Biochemist: The target is a CobB/CobQ-like glutamine amidotransferase domain-containing protein from Bacillota.

Target sequence: MGTGIKIEVLYGEFANLFGELQNVNYLKSCIPDAEVIYTGLHDKPAFADGGADFVYMGSMTENQQELAIEALMPYKEELAAQIDAGTVFLFTGNAMEIMEMYIENEDGSKITGLGFFDTYAKRDMMHRYNSLILGKYEDIKLVGFKAQFSHSYGDNSNSYFYDVIRGDGLHPGVQTEGLKRNNFFGTYTVGPFLVLNPLFVKYLMTLLGIKEPKLAYEEVIMKAYRQRLSEFEDEKLRYE

Starting minibinder: GRWTVEEITEFTFDFSKEHGFSLMNEIRFYAALAQLGAENAIEIAQEAYRRAAERHPGDDDATADDVIDQLEREIEARQ

Computed backbone of the complex, before any changes:
Amino acid sequence: MGTGIKIEVLYGEFANLFGELQNVNYLKSCIPDAEVIYTGLHDKPAFADGGADFVYMGSMTENQQELAIEALMPYKEELAAQIDAGTVFLFTGNAMEIMEMYIENEDGSKITGLGFFDTYAKRDMMHRYNSLILGKYEDIKLVGFKAQFSHSYGDNSNSYFYDVIRGDGLHPGVQTEGLKRNNFFGTYTVGPFLVLNPLFVKYLMTLLGIKEPKLAYEEVIMKAYRQRLSEFEDEKLRYE
Amino acid sequence: GRWTVEEITEFTFDFSKEHGFSLMNEIRFYAALAQLGAENAIEIAQEAYRRAAERHPGDDDATADDVIDQLEREIEARQ
């Protein structure tokens, strides 16, 4: 039933901070006949020819973000076309920032992003932000972790991903997290995001056309999810 | 051998509860093990814990931070 589903991993040779490629491994386990395509920095992306159903990019170093932007900029029109067509994208951690207007360094210099969203990122390399986060996308409660040297700013109230129940969204004090357009999902939330949130994996599988999605390792994964969610909802838990 | 998501999830859940890791540190521990991905990652984690526990007797939070720091250094050494 997963025959013909293609999962593209962008720049997995370096965009794997926090073990985020486990997001792909888990999705592949849930869709065992999916093809996983690893696109390197100098390759033409499969999505550019409509060759991907799901496109993933994980967290990377600040210098690597700049390389990724340079590599993707020639395919900006193809990327827009695929988002318009409903292709599913998940960019986690600071991979999300690549889609914004720019990334601002501490000295005020700016790295031009792909410009799909009106937000911008600001780097603060002296202050690593670490926090848990509890959110909600539709009826799905989401749990995760944020570990970042940057935050996103700007008015994007009509294009965020999920509502924050507890923790911080795009930047401290904001109750909206991530960026969303059609089936593009960007989030600072790591941990790995999909492994922590099996119900969201089920949702993604429906977007990929799977009518009755079945989670891999459901007993183990759901046990962990339910226990974690219970703890995330405990008012005594410290998030920072 | 490659570690499956099931194996990492089960190990980190059980290990964290056995050793009193906070929820934040359990998630950080998972992420570090997932990134490390080495065939002997369980042995690496168990040895990291032994060292950390000796350095921080009776301090579960400091022990967990130390374990994660050790795993992160191992990840860096393999890059």
């Amino acid at each position: 039933m997963g025959t013909g589903i293609k999962i593209e991993v962008l720049y997995g040779e370096f965009a794997n901070l926090f073990g985020e490629l486990q997001n792909v491994n888990y999705l592949k386990s849930c869709i065992p006949d999916a093809e996983v395509i690893y696109t390197g920095l100098h390759d033409k992306p499969a999505f550019a020819d409509g060759g991907a159903d799901f496109v993933y990019m994980g967290s990377m170093t600040e210098n690597q973000q700049e390389l990724a932007i340079e590599a993707l900029m020639p395919y900006k029109e193809e990327l827009a076309a695929q988002i318009d067509a409903g292709t599913v994208f998940l960019f986690t951690g600071n991979a999300m920032e690549i889609m914004e207007m720019y990334i601002e360094n501490e000295d005020g210099s700016k790295i031009t992003g792909l410009g799909f969203f009106d937000t911008y990122a600001k780097r603060d390399m002296m202050h690593r932000y670490n926090s848990l986060i509890l959110g909600k996308y539709e009826d799905i409660k989401l749990v995760g972790f944020k570990a970042q040297f940057s935050h996103s700013y700007g008015d994007n109230s009509n294009s965020y991903f999920y509502d924050v129940i507890r923790g911080d969204g795009l930047h401290p004090g904001v109750q909206t997290e991530g960026l969303k357009r059609n089936n593009f999902f960007g989030t600072y939330t790591v941990g790995p995001f999909l492994v922590l949130n099996p119900l969201f994996v089920k949702y993604l599988m429906t977007l990929l056309g799977i009518k009755e999605p079945k989670l891999a390792y459901e007993e183990v994964i759901m046990k962990a999810y339910r226990q974690r969610l219970s703890e995330f909802e405990d008012e005594k838990l410290r998030y920072e | 051998g490659r570690w499956t998501v099931e194996e990492i999830t089960e190990f980190t859940f059980d290990f964290s509860k056995e050793h009193g890791f906070s929820l934040m540190n359990e998630i950080r521990f998972y992420a570090a093990l997932a990134q490390l991905g080495a065939e002997n990652a369980i042995e690496i984690a168990q040895e990291a814990y032994r060292r950390a526990a000796e350095r921080h007797p009776g301090d579960d939070d400091a022990t967990a931070d130390d374990v994660i720091d050790q795993l992160e250094r191992e990840i860096e050494a393999r890059q």

Structural biologist: All structures and binding effects here are predictions from computer models, not measurements.

Biochemist: In the binder's second helix, Leu23 contacts target Arg228, Glu231, Phe232 and Leu237, while Tyr30 contacts target Pro192 and Val195. Would you expect p.Leu23Phe + p.Tyr30Trp to loosen the hold?

Structural biologist: Yes, the predicted hold loosens greatly, and no reliable pose emerges. Both side chains grow, so crowding is plausible, but either could be responsible.

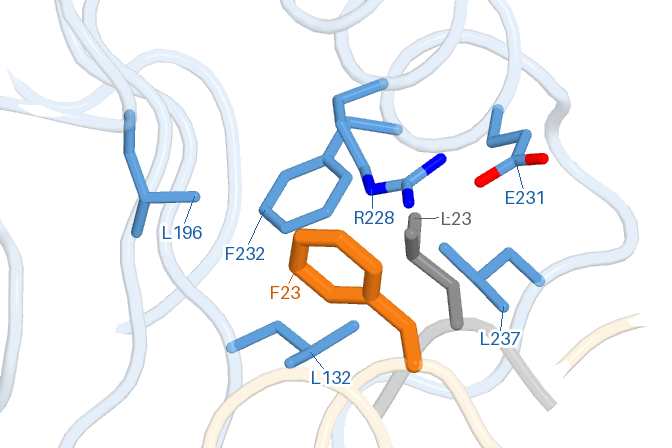
p.Leu23Phe near target Arg228, Glu231, Phe232 and Leu237, with the old side chain gray, the new orange and target residues blue. These views use one predicted model apiece and draw its polar contacts as dashes; some don't hold up in repeat predictions, and the text doesn't count them.

Biochemist: The next trial revisits binder Leu23, along with Gln35, which hydrogen-bonds to target Phe18's backbone. True or false: p.Leu23Pro + p.Gln35Arg binds less tightly than the starting design.

Structural biologist: False; predicted binding is far tighter, making this the current lead. Pro23 keeps target Glu231 and Leu237, Arg35 rests on target Leu17, and binder Lys17 gains target Gln227. Proline may steady the start of the helix, though the replacements share the credit.

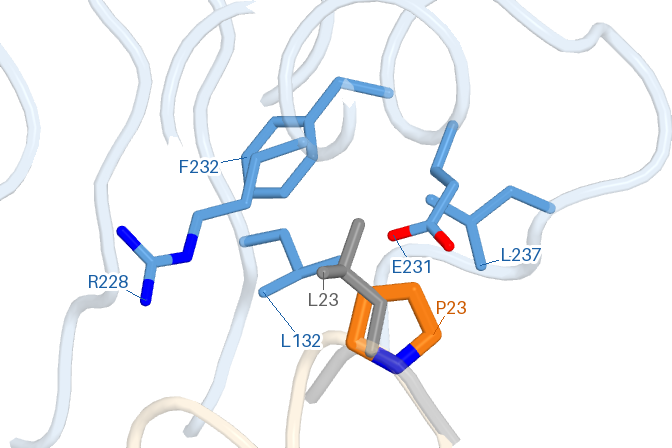
p.Leu23Pro near target Glu231 and Leu237.

Biochemist: In the first helix, Glu6 meets target Tyr217 and Val220, and Thr9 target Val220 and Ile221. In the second, Met24 meets target Ser131, Leu132, Phe145 and Glu240, and Arg28 target Phe145. Is binding better or worse after p.Glu6Val + p.Thr9Arg + p.Met24Thr + p.Arg28Ile?

Structural biologist: Neither; it is predicted to be similar, so the current lead stays. The pose shifts, and Val6 adds target Ile221. Arg9 hydrogen-bonds to target Gly191's backbone but approaches the like-charged target Arg228, while Thr24 and Ile28 leave target Phe145. Gains and losses may cancel.

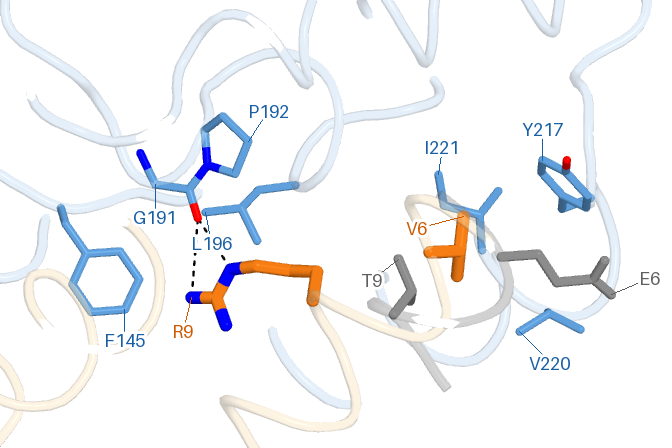
p.Thr9Arg and p.Glu6Val near target Gly191, Tyr217, Val220 and Ile221.

Biochemist: Binder Glu6 lies against target Tyr217 and Val220, and Ile8 grazes target Gln22. Does p.Glu6Phe + p.Ile8Thr weaken or strengthen the grip?

Structural biologist: It weakens the modelled grip sharply. Both positions keep their partners, though binder Thr9 loses target Val220 and binder Lys17 loses target Gln227. These small changes don't readily explain the drop.

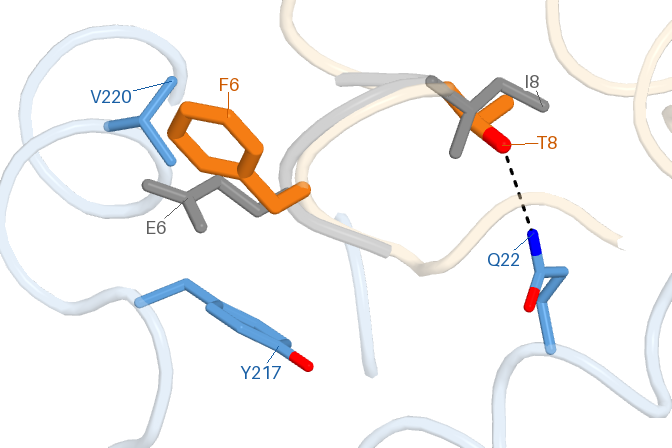
p.Glu6Phe and p.Ile8Thr near target Gln22, Tyr217 and Val220.

Biochemist: In the second helix, Ile27 nestles against target Phe145, Leu196 and Phe232, and Ala34 against target Gly19 and Gln22. What happens to binding with p.Ile27Val + p.Ala34Gly?

Structural biologist: It likely falls a long way. Val27 touches target Phe145 and Gly191 but misses Leu196 and Phe232, and Gly34 hardly reaches its neighbours. Trimming probably leaves hydrophobic surface unfilled, and glycine may also destabilize the helix.

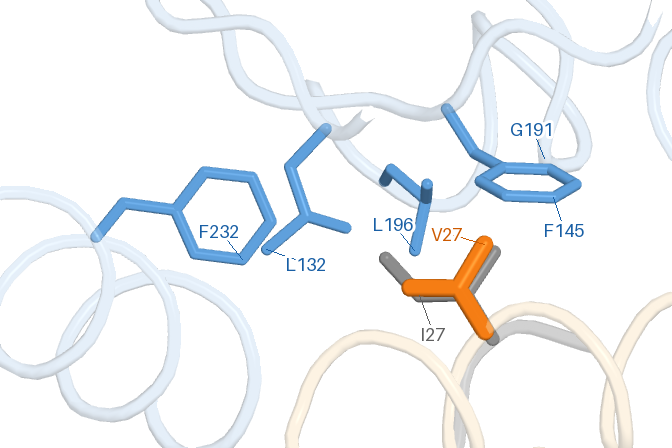
p.Ile27Val near target Phe145, Leu196 and Phe232.

Biochemist: Binder Val5 sits against target Asn25, Tyr26, Val195 and Tyr217, and Ile27 in that hydrophobic patch. Briefly: p.Val5Ser + p.Ile27Val and binding?

Structural biologist: Badly impaired, by prediction. Ser5 hydrogen-bonds to target Gln22, Tyr26 and Tyr217 but gives up Val195, and Val27 again falls short. The new polar bonds apparently cannot repay the lost packing.

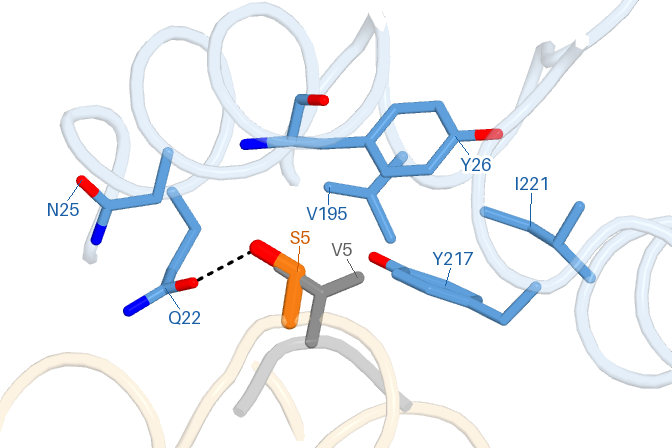
p.Val5Ser near target Gln22, Tyr26, Val195 and Tyr217.

Biochemist: Binder Phe13 covers target Lys223, Ala224 and Gln227, and Lys17 forms a salt bridge with target Glu231. Ala31 touches target Phe18, and Arg35 target Leu17. Would you expect p.Phe13Tyr + p.Lys17Asn + p.Ala31Tyr + p.Arg35Thr to loosen the hold?

Structural biologist: Yes, drastically in the prediction, which finds no dependable pose. Asparagine cannot form that salt bridge, and tyrosine may not fit in alanine's space, but the cause isn't isolated.

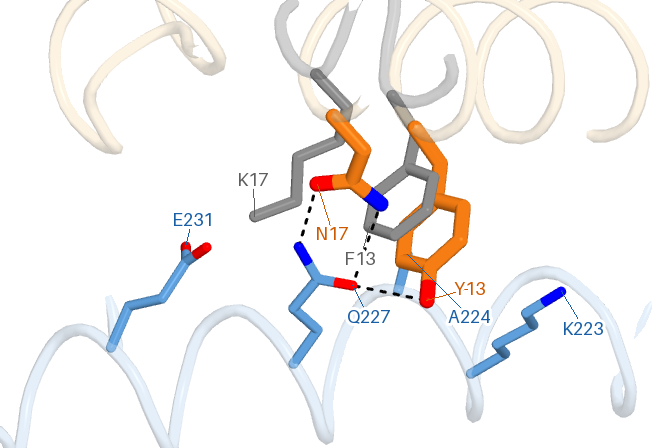
p.Phe13Tyr and p.Lys17Asn near target Ala224, Gln227 and Glu231.

Biochemist: Binder Met24 spans target Ser131, Leu132, Phe145 and Glu240, while Tyr30 lies on target Pro192 and Val195. True or false: p.Met24Leu + p.Tyr30Phe binds less tightly than the current lead.

Structural biologist: True, predicted binding is much weaker. Leu24 retains only target Leu132 and Phe145, while Phe30 keeps tyrosine's partners without its hydroxyl. The contacts don't settle which change matters.

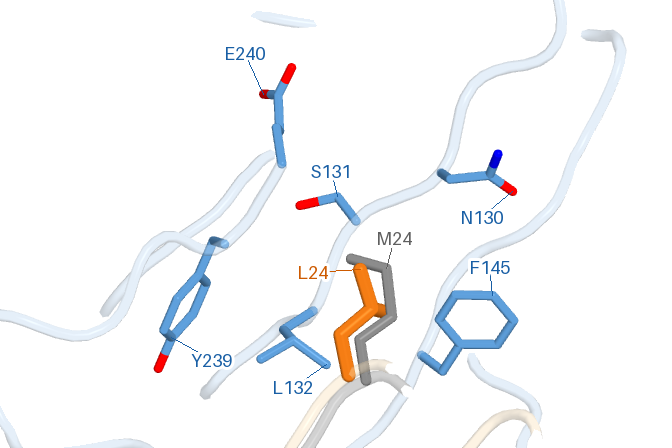
p.Met24Leu near target Ser131, Leu132, Phe145 and Glu240.

Biochemist: Binder Pro23 touches target Glu231 and Leu237, and Glu26 forms a salt bridge with target Arg228, close to Glu231. Is binding better or worse after p.Pro23Glu + p.Glu26Ser?

Structural biologist: Far worse, the model suggests. Glu23 takes over the bridge to target Arg228, also near the like-charged Glu231, while Ser26 scarcely reaches the arginine. Relocating the acid seemingly cannot make up for losing both proline and the original bridge.

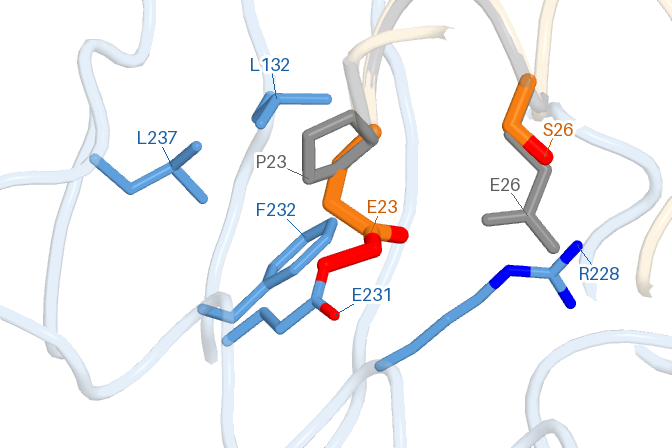
p.Pro23Glu and p.Glu26Ser near target Arg228, Glu231 and Leu237.

Biochemist: Binder Glu6 contacts target Tyr217 and Val220, Pro23 target Glu231 and Leu237, Arg28 target Phe145, and Arg35 target Leu17. Does p.Glu6Arg + p.Pro23Glu + p.Arg28Ile + p.Arg35Thr weaken or strengthen the grip?

Structural biologist: It weakens the computed grip severely, leaving no trustworthy pose. Undoing both replacements from the second trial may contribute, but there are no contacts to check that against.

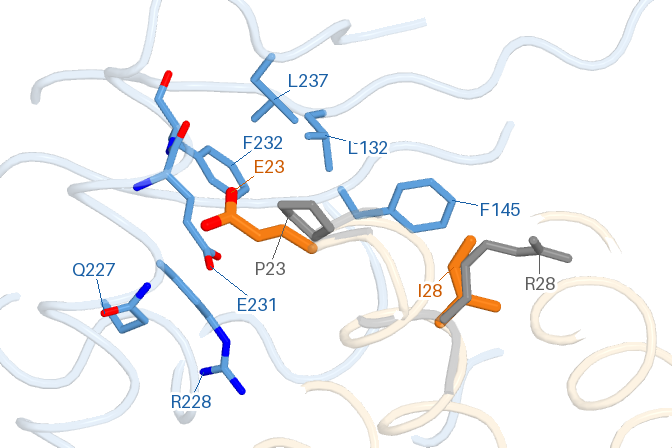
p.Pro23Glu and p.Arg28Ile, overlaid on the current lead's pose, near target Phe145, Arg228 and Glu231.

Biochemist: Besides Glu6 on target Tyr217 and Val220, this trial involves binder Met24 and Ile27, both on target Phe145, and Ala31 on target Phe18. What happens with p.Glu6Asp + p.Met24Pro + p.Ile27Ala + p.Ala31Val?

Structural biologist: Binding likely plummets. The pose moves, and none of the new residues keeps a steady contact. Alanine probably empties the hydrophobic patch, and a second consecutive proline may distort the helix.

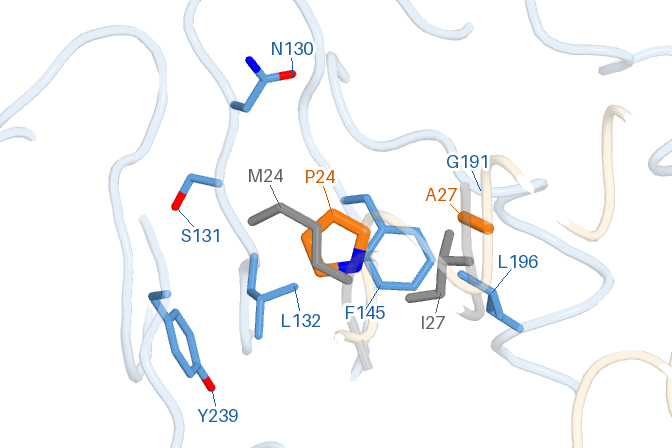
p.Met24Pro and p.Ile27Ala near target Leu132, Phe145 and Leu196.

Biochemist: Binder Val5 contacts target Asn25, Tyr26, Val195 and Tyr217, Glu26 pairs with target Arg228, and Arg35 touches target Leu17. Gln46, in the third helix, has no lasting contact. Briefly: p.Val5Ile + p.Glu26Ser + p.Arg35His + p.Gln46Asp and binding?

Structural biologist: Heavily impaired, as modelled. Ile5 packs much like valine, His35 hydrogen-bonds to the backbone of target Asn16 and Leu17, and Asp46 stays clear. Ser26 loses the salt bridge, which may outweigh histidine's added contacts.

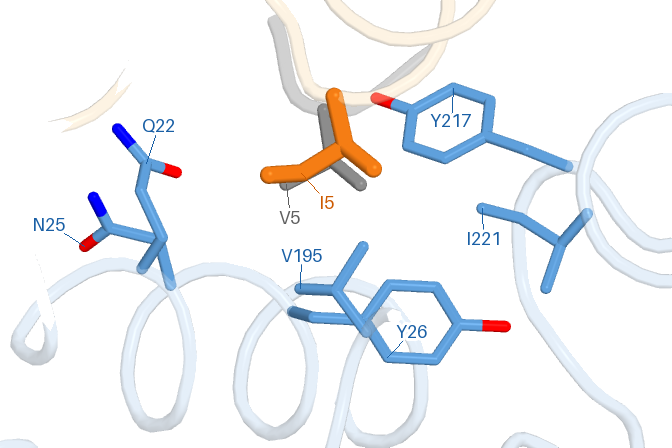
p.Val5Ile near target Gln22, Tyr26, Val195 and Tyr217.

Biochemist: Again, binder Glu6 meets target Tyr217 and Val220, Met24 target Leu132 and Phe145, Ala31 target Phe18, and Arg35 target Leu17. Would you expect p.Glu6Met + p.Met24Val + p.Ala31Leu + p.Arg35Gln to loosen the hold?

Structural biologist: Yes, the predicted loss is large, with no convincing pose. Every variant enlarging Ala31 fares poorly, suggesting little room there, although each carries other replacements.

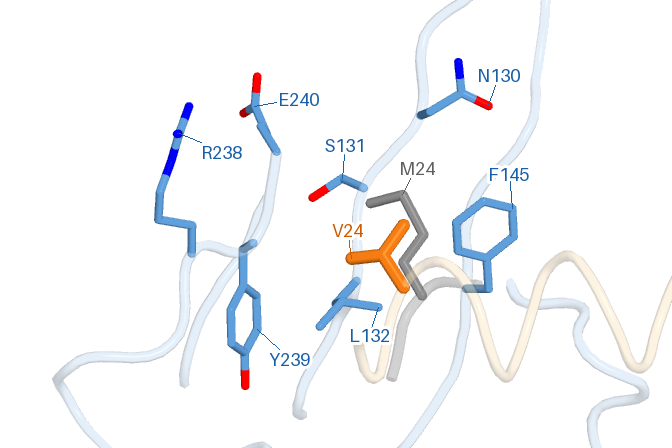
p.Met24Val near target Ser131, Leu132 and Phe145.

Biochemist: Binder Ile27 contacts target Phe145, Leu196 and Phe232, whereas Ile42, in the third helix, has no steady partner. True or false: p.Ile27Leu + p.Ile42Phe binds less tightly than the current lead.

Structural biologist: False; it is predicted to bind more tightly, and becomes the current lead. Leu27 touches target Gly144, Phe145, Leu196 and Arg228, and binder Met24 trades target Glu240 for Asn130. Leucine's shape may suit the patch better, though Phe42, still off the interface, could help indirectly.

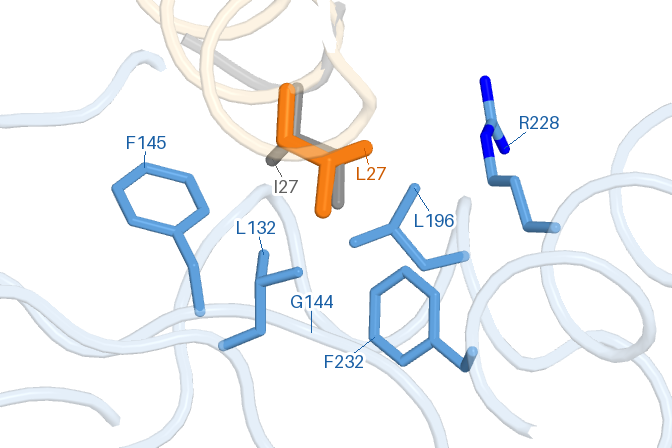
p.Ile27Leu near target Gly144, Phe145, Leu196 and Arg228.

Biochemist: Binder Glu6 lies on target Tyr217 and Val220, Ile8 brushes target Gln22, Glu26 bridges to target Arg228, and Arg28 rests on target Phe145. Is binding better or worse after p.Glu6Gln + p.Ile8Val + p.Glu26Asn + p.Arg28Glu?

Structural biologist: Much worse, according to the prediction, and the pose shifts. Val8 and Glu28 keep their partners, but Gln6 loses target Val220. The salt bridges to target Arg228 and, from binder Lys17, to target Glu231 disappear. Neutralizing position 26 is again a suspect.

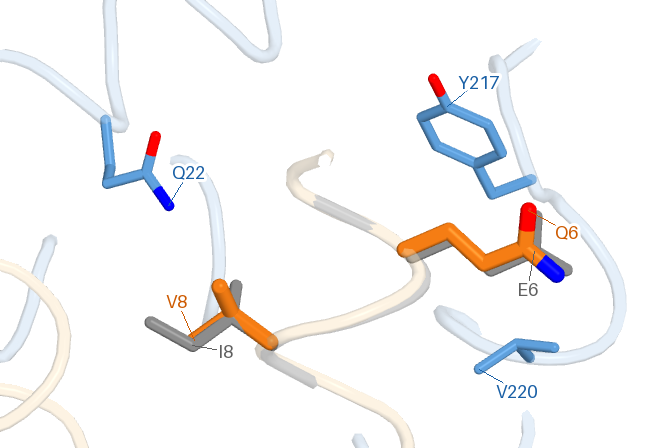
p.Glu6Gln and p.Ile8Val near target Gln22, Tyr217 and Val220.

Biochemist: Binder Phe13 contacts target Ala224 and Gln227, and Met24 target Asn130, Ser131, Leu132 and Phe145. Tyr30 touches target Pro192 and Val195, and Ala34 target Gly19 and Gln22. Does p.Phe13Leu + p.Met24Leu + p.Tyr30Gln + p.Ala34Ser weaken or strengthen the grip?

Structural biologist: It strengthens the predicted grip, giving a new current lead. Leu13 keeps target Ala224, Leu24 target Leu132 and Phe145, and Ser34 target Gly19. Gln30 hydrogen-bonds to target Arg228, and Arg35 to target Asn16's backbone. These bonds may explain the gain, despite binder Lys17 losing its salt bridge. Leu24 also appears in the much weaker Phe30 variant, so its context evidently matters.

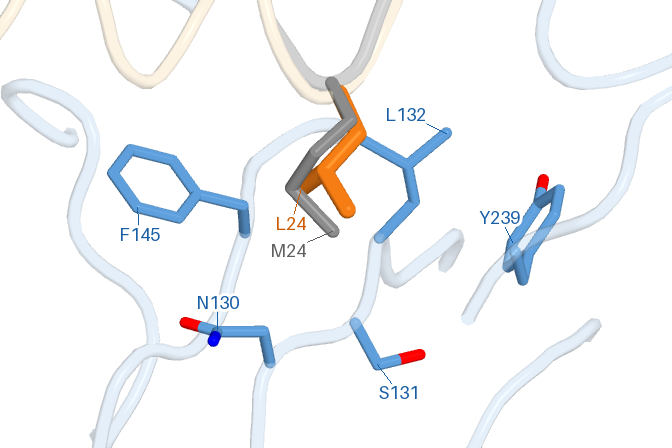
p.Met24Leu near target Leu132 and Phe145.

Biochemist: Which design is best overall?

Structural biologist: That one, with a confidently modelled interface and far better predicted binding than the start. It carries p.Phe13Leu + p.Leu23Pro + p.Met24Leu + p.Ile27Leu + p.Tyr30Gln + p.Ala34Ser + p.Gln35Arg + p.Ile42Phe.

Final sequence: GRWTVEEITEFTLDFSKEHGFSPLNELRFQAALSRLGAENAFEIAQEAYRRAAERHPGDDDATADDVIDQLEREIEARQ

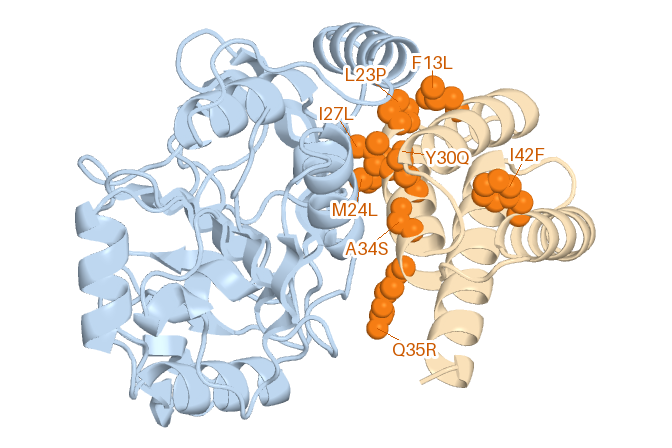
The final complex, with the target pale blue, the binder pale orange and side chains differing from the start as orange spheres.

Biochemist: What does this target want from a binder?

Structural biologist: The predictions favor hydrophobic packing with well-placed polar partners, though no replacement is tested alone. On the binder's second helix, they favor Leu27 against target Phe145, Leu196 and Phe232, with Leu24 and Pro23 alongside. Target Arg228 suits an acid at binder position 26 and a hydrogen-bonding Gln30. A small Ala31 fits beside target Phe18, while Ser34 and Arg35 meet the target's Asn16 to Gly19 loop. On the first helix, Val5, Glu6, Thr9 and Leu13 cover target Tyr26, Val195 and the stretch from Tyr217 to Ala224.

They argue against shrinking binder position 27, neutralizing 26, enlarging 31, or putting phenylalanine or glutamate at 23. Extra hydrogen bonds don't appear to rescue designs that sacrifice central packing or the salt bridge to target Arg228.